This site on a BON domain-containing protein from Thioclava poses a mixed chemical problem. A small hydrophobic patch lies beside acidic side chains and a proline-rich loop, so a binder must cover nonpolar surface while accommodating negative charge. Ours is a helical minibinder of 67 residues.

Target: MTENGDEKDVRVVRSDLAEPSRPEGYHGVEQPIMPEPPEQPDRVMRDEELSPAVKGALESDGRIDMSHVLIVVDEGVVTLKGTIGLEFQRTLADALAQEVRGVLLVQNQIEVIPA

Starting binder: SAAAALREYERRYSRFQIRRYWRLYKRLMRKYKAAGGRDPQLLRLAKQAKARARRLQRLHRARFGNQ

The predicted pose of the binder on its target:
Amino acid sequence: MTENGDEKDVRVVRSDLAEPSRPEGYHGVEQPIMPEPPEQPDRVMRDEELSPAVKGALESDGRIDMSHVLIVVDEGVVTLKGTIGLEFQRTLADALAQEVRGVLLVQNQIEVIPA
Amino acid sequence: SAAAALREYERRYSRFQIRRYWRLYKRLMRKYKAAGGRDPQLLRLAKQAKARARRLQRLHRARFGNQ
Repeated sequence: MTENGDEKDVRVVRSDLAEPSRPEGYHGVEQPIMPEPPEQPDRVMRDEELSPAVKGALESDGRIDMSHVLIVVDEGVVTLKGTIGLEFQRTLADALAQEVRGVLLVQNQIEVIPA
Repeated sequence: SAAAALREYERRYSRFQIRRYWRLYKRLMRKYKAAGGRDPQLLRLAKQAKARARRLQRLHRARFGNQ
């Protein structure tokens, strides 16, 4: 029962939200951290903001060599171009980009060129 | 209540996402036709946007009915 990506870090980095850290399982009635207006999460992200968010998501995973990958964004459509060494990395890049908030579609044009 | 407010937020977000995908579909089809109807990449993206919109509509109905 081993997962390479998820099991190693069960709680620790949800703090990438920079919240006050009280992740005790009990929400308690302390300060809810929830932002309120849906405009912020639902606003259309501009391409200039979305491109680095996608790049960051792919790089922070650690399993994908981004040296030969190009990310192009057009109105929520992300195109992944370039080359990568392994098929699972190509598939993983697609899945990770899909999870970035604001991404509508991912067009995966990465070629797999085994080293 | 907080639970009811969260559910209403999620319902509105779901409808908003459905609209975003239909608008994307229309825009991609417009680009496809402007390119002479010969760009298979644009057609593929348009079909994906449509499929996503339809899937989200089914999920919305399952979670919120016709609301």

All structures and outcomes here are computed, by comparing predicted interfaces, and none is measured.

## Mutant 1

L24I and Q41N alter a first-helix leucine resting on the target's V77, L104 and L105, and a second-helix glutamine grazing its Q107 and Q109. The predicted effect on binding is very unfavorable. The binder shifts, I24 loses target L105, and binder R52 loses its hydrogen bond to target Q98. Isoleucine's branching may fit poorly, though N41 could contribute.

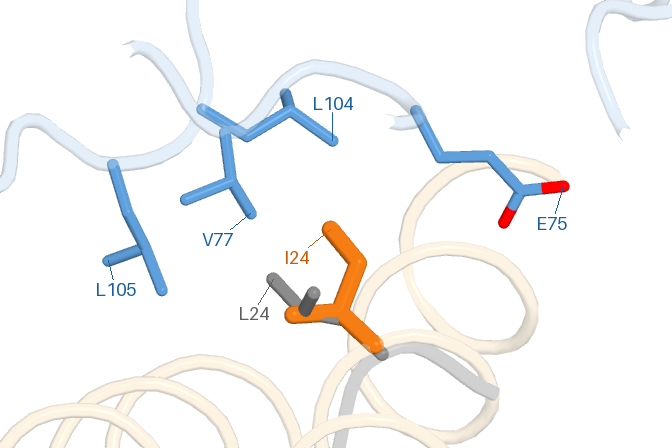
L24I near target V77, L104 and L105, with the old side chain gray, the new orange and target residues blue. The close-ups each come from a single predicted structure, whose polar contacts are dashed; the text counts only contacts that most of the models share.

## Mutant 2

After L24Y, L28V and Q48Y, all at positions touching target L105 (L28 only faintly), predicted affinity is much lower. No reliable pose emerges; two tyrosines may crowd the patch.

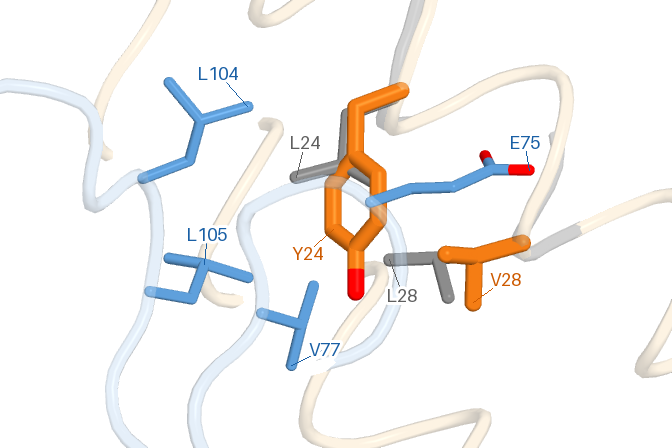
L24Y and L28V near target V77, L104 and L105.

## Mutant 3

Y9N removes a ring lying against target P38 and P41, Y13Q one brushing R101, and L24M changes the leucine on the patch. Judged against the best design so far, they greatly diminish predicted binding. M24 keeps leucine's partners and Q13 reaches target P41, but N9 disengages and binder F16 leaves target D42. That suggests trouble along the loop.

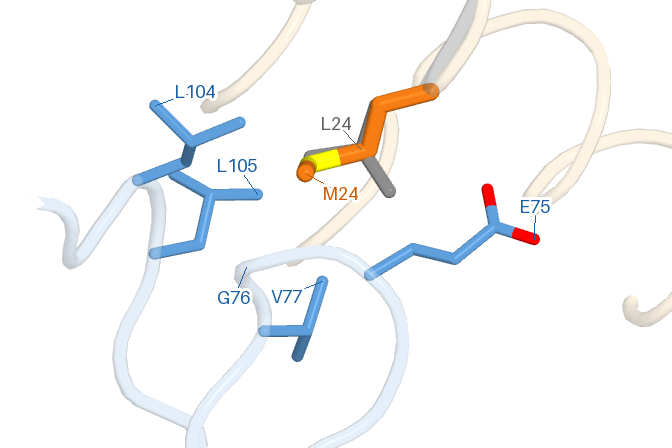
L24M near target V77, L104 and L105.

## Mutant 4

L24Y returns at the patch, with R27Y replacing the salt bridge to target E75 and Q41F a light contact with Q107 and Q109. All told, this mutant is predicted to bind far more weakly. It has no convincing pose, perhaps because of the added aromatic bulk.

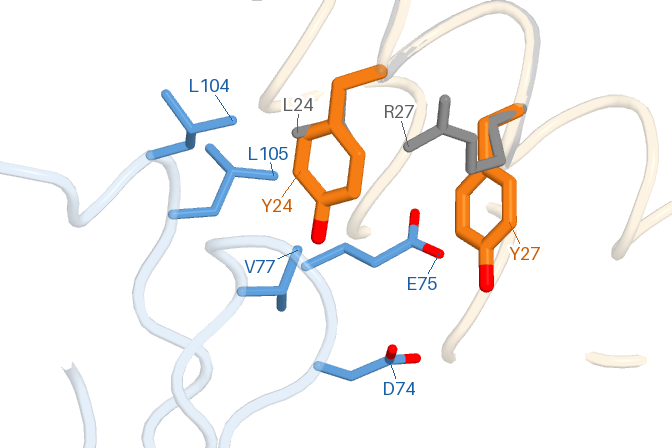
L24Y and R27Y near target E75, V77, L104 and L105.

## Mutant 5

F16Q, Y21F and R27V change residues that respectively touch target D42, hydrogen-bond to the backbone of L104, and pair with E75. This binder roughly matches the best design so far in predicted binding, and is not kept. Q16 hydrogen-bonds to the target's P41 backbone, while F21 and V27 retain their packing. The Y21 hydrogen bond, the R27 salt bridge and the bond from R52 to target Q98 all go, so they seem dispensable here, or compensated.

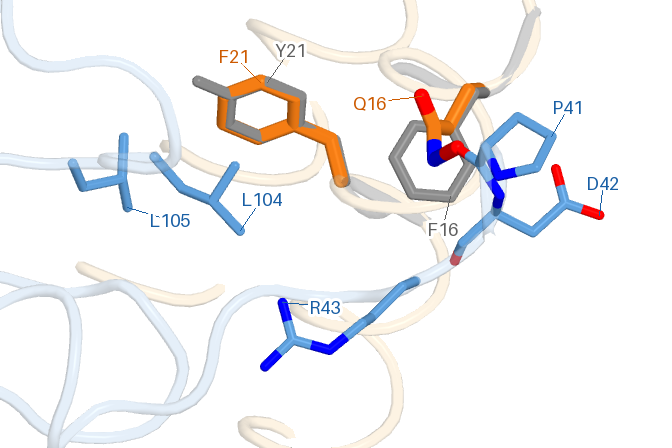
Y21F and F16Q near target P41, D42, L104 and L105.

## Mutant 6

Y9F and Y13E alter the tyrosines at target P38, P41 and R101, while R52H replaces an arginine bonded to target Q98 and the L104 backbone. Once they are introduced, the design becomes a far weaker predicted binder, with no dependable pose. Histidine may lack the reach, and glutamate may suit the acidic loop poorly.

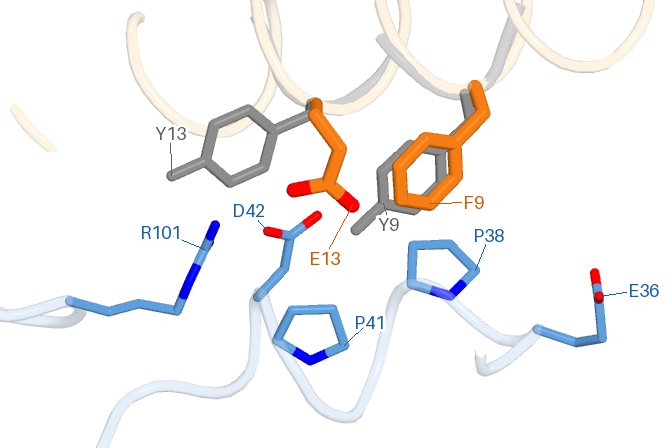
Y13E and Y9F near target P38, P41 and R101.

## Mutant 7

Y13M, F16R and R27D change the residues meeting target R101, D42 and E75, respectively. The computed effect is strongly unfavorable, and the placement is uncertain. Aspartate facing target E75 would plausibly be repelled.

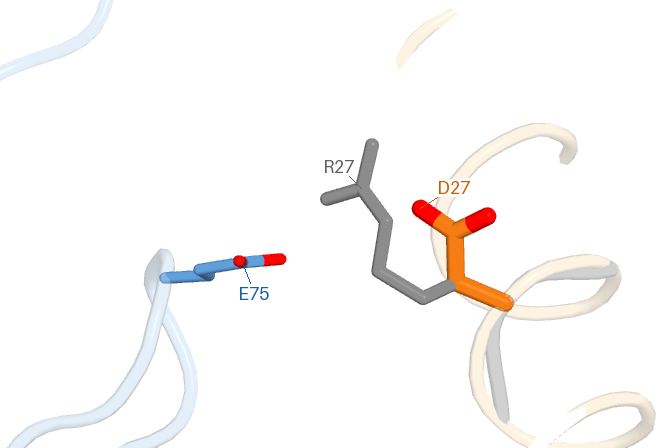
R27D near target E75.

## Mutant 8

R27G removes the partner of target E75, and A49V enlarges a residue just touching L105. Afterwards, predicted affinity is far lower. G27 makes no lasting contact, and despite new loop contacts, binder Y21, L24 and Q48 all leave target L105. Glycine may loosen the helix, or valine may nudge it off the patch.

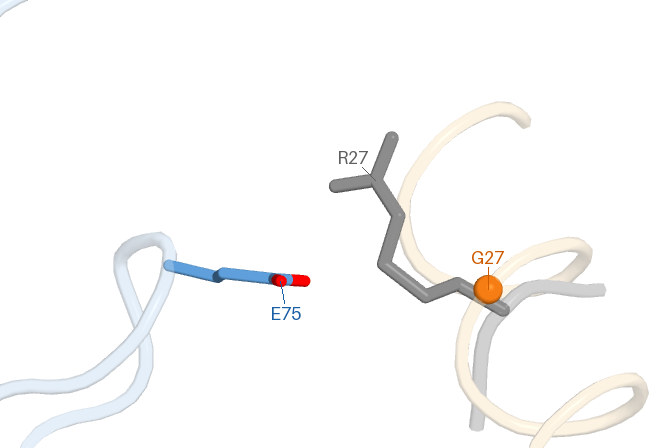
R27G near target E75.

## Mutant 9

R27E and R52I replace the arginines engaging target E75 and, on the second helix, Q98, L104 and L105. Against the best design so far, modelled binding drops sharply, leaving no trustworthy pose. Glutamate probably repels target E75, and isoleucine cannot supply arginine's hydrogen bonds.

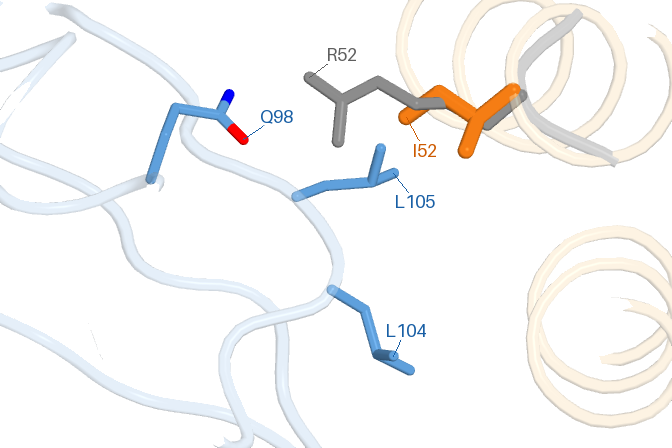
R52I near target Q98, L104 and L105.

## Mutant 10

R27N and K31E change the salt-bridge partners of target E75 and D74. Overall, the mutant is expected to bind much more weakly, and its position is unresolved. Putting negative charge beside this acidic pair is a likely cause.

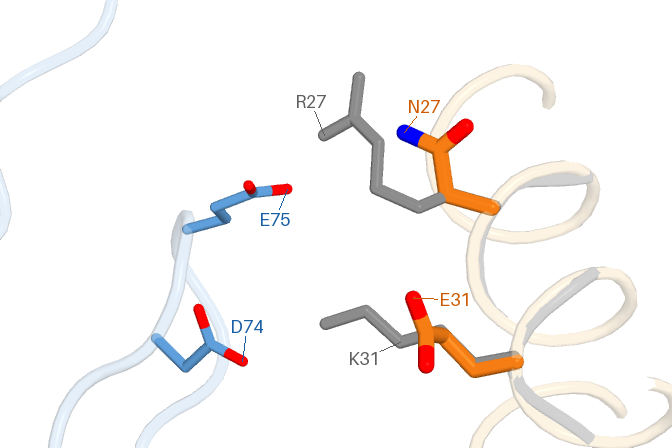
R27N and K31E near target D74 and E75.

## Mutant 11

R20A shortens a side chain on target L104, L45F enlarges one on V77, L105 and Q107, and A49Q extends one skimming L105. This binder falls far below the best design so far in predicted binding. With no settled pose, lost packing and crowding are both possible explanations.

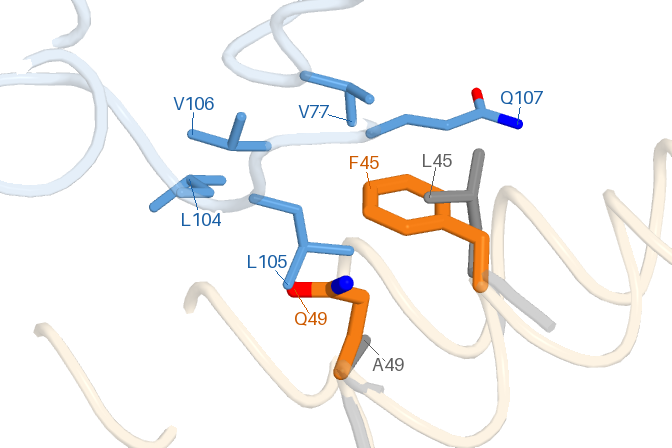
L45F and A49Q near target V77, L105 and Q107.

## Mutant 12

R20Y and L28G alter a contact with target L104 and a marginal one with L105. With them, the design becomes a much weaker predicted binder and docks unreliably. The ring may not fit, or glycine may destabilize the helix.

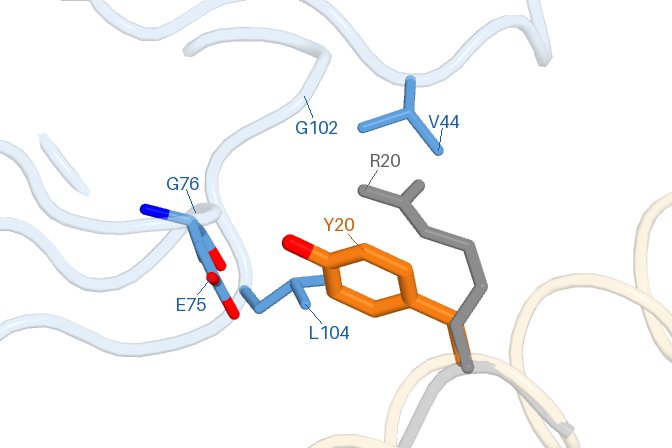
R20Y near target G102 and L104.

## Mutant 13

Y9R replaces the tyrosine on target P38 and P41, and R63N an arginine with no persistent target contact. The predicted effect is strongly favorable, and this becomes the best design so far. The binder repositions: R9, L6 and E10 meet target P37, Y13 meets P38, and N63 grazes M34. Broader coverage of the prolines probably helps, as may positive charge near the acidic loop, but neither substitution is tested alone.

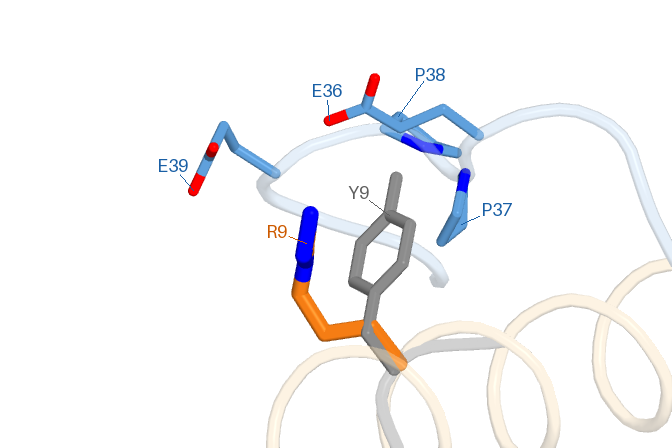
Y9R near target E36, P37, P38 and E39.

## Mutant 14

After K33E and R54Y, at positions with no steady hold on the target, predicted affinity is about the same. The pose moves, but neither new residue engages, presumably because both lie outside the interface. They are not carried forward.

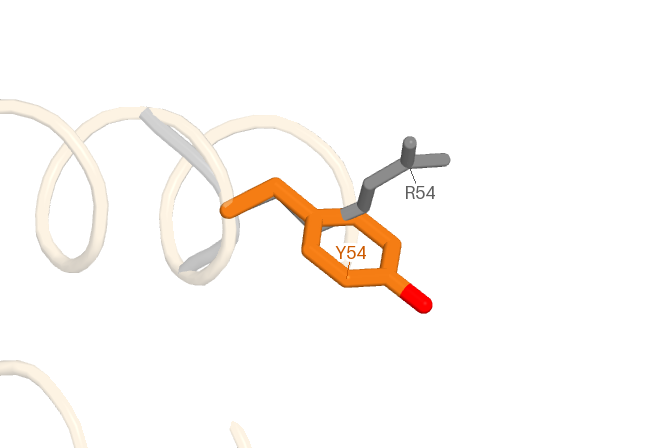
R54Y, with no target residue close enough to draw.

## Mutant 15

E10Q, R20Q and L45Q come next. Binder E10 lies against target M34 and P37, R20 touches L104 and hydrogen-bonds to the G102 backbone, and L45 rests on L105 and Q107. Judged against the best design so far, the trio improves predicted binding and is kept. The glutamines preserve most of that packing; Q20 gives up the backbone bond, but Q45 gains a hydrogen bond to target Q107. Binder R19 also pairs with target D42. The new polar contacts and one less acid near the loop may all contribute.

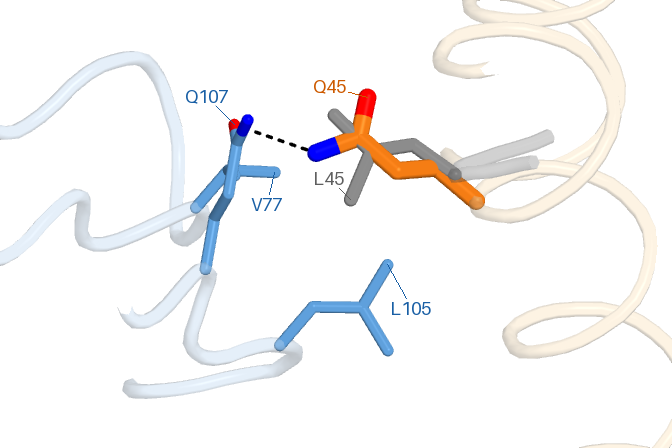
L45Q near target V77, L105 and Q107.

## Mutant 16

Q10V and Y13E change residues covering target M34 and P37, and P37, P38 and P41, respectively. Taken together, they give far weaker predicted binding and no credible pose. Trading a ring that stacks on prolines for an acid is plausibly costly.

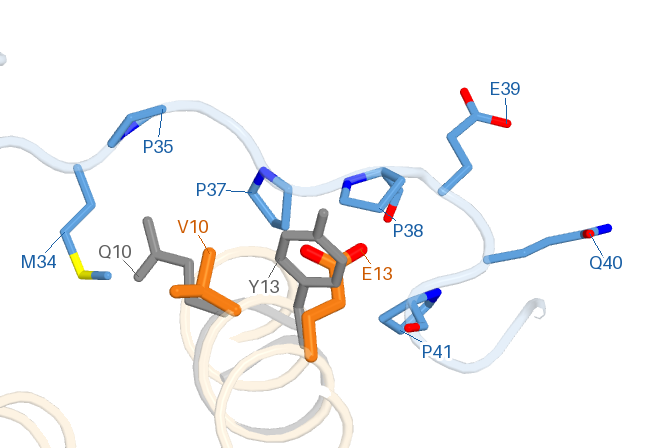
Y13E and Q10V near target M34, P37, P38 and P41.

## Mutant 17

Y13F and F16Y alter the rings on the target's prolines and its P41 to V44 stretch, while Q45E changes the partner of Q107. This binder greatly underperforms the best design so far in the prediction, with no secure pose. The contacts do not reveal which of these modest changes is responsible.

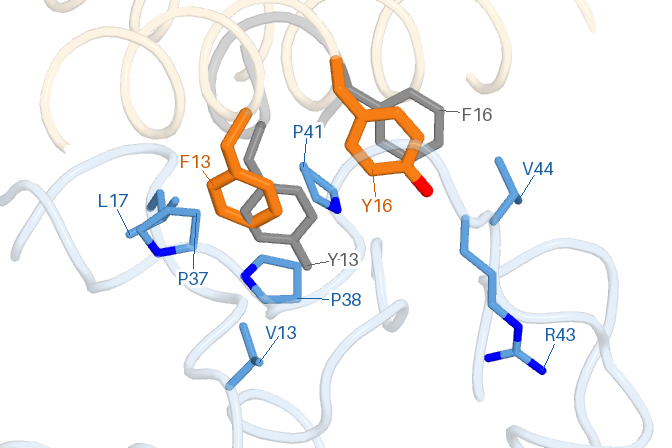
Y13F and F16Y near target P37, P38, P41 and V44.

## Mutant 18

R27Q replaces the arginine bonded to the side chain and backbone of target E75, Q48F a glutamine on L105, and L59G a leucine without steady target contact. Once they are in, the design becomes a weaker predicted binder. Q27 and F48 still pack, but the bonds to target E75 vanish and binder L24 loses target V77 and L105. Since R27V was tolerated earlier, the loosened patch may matter more than the charge.

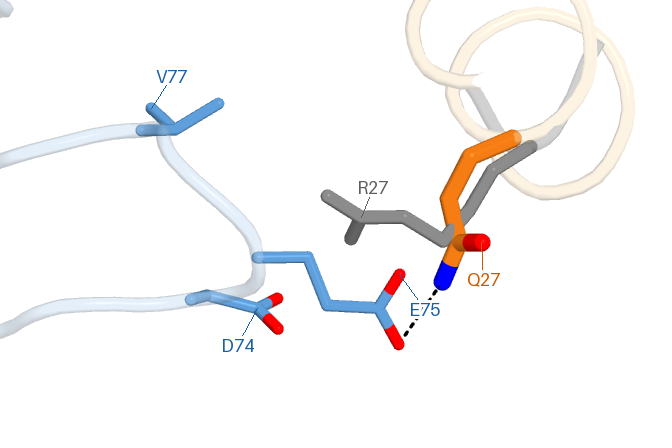
R27Q near target D74, E75 and V77.

## What this target wants

The best design overall is mutant 15, carrying Y9R, E10Q, R20Q, L45Q and R63N. Its interface is confidently modelled, and its predicted binding is far better than at the start.

Final binder: SAAAALRERQRRYSRFQIRQYWRLYKRLMRKYKAAGGRDPQLLRQAKQAKARARRLQRLHRANFGNQ

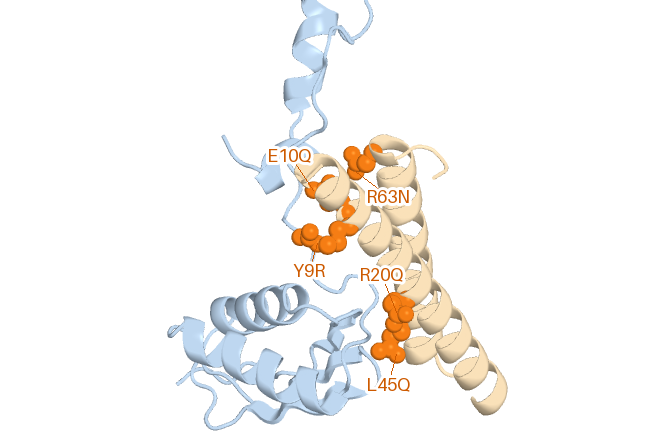
The final complex, with the target pale blue, the binder pale orange and substituted side chains as orange spheres.

The predictions favor covering both patch and loop, although grouped substitutions leave individual preferences tentative. At the patch, they favor leucine at binder position 24 on target V77, L104 and L105, flanked by Q20, Y21 and Q48. Binder R52 reaches target Q98 and the L104 backbone, and the neutral amides Q41 and Q45 hydrogen-bond to target Q107.

Along the loop, they favor binder L6, Q10, Y13 and F16 against the prolines, with R9 also pairing with target E36, and R12 and R19 with target D42. Binder R27 and K31 complement target E75 and D74, though valine at 27 is tolerated in one combination.

The changes to avoid, on these predictions, are acids at binder positions 13, 27, 31 and 45, replacement of L24 or R52, new aromatic bulk around the patch, and glycine within the helices.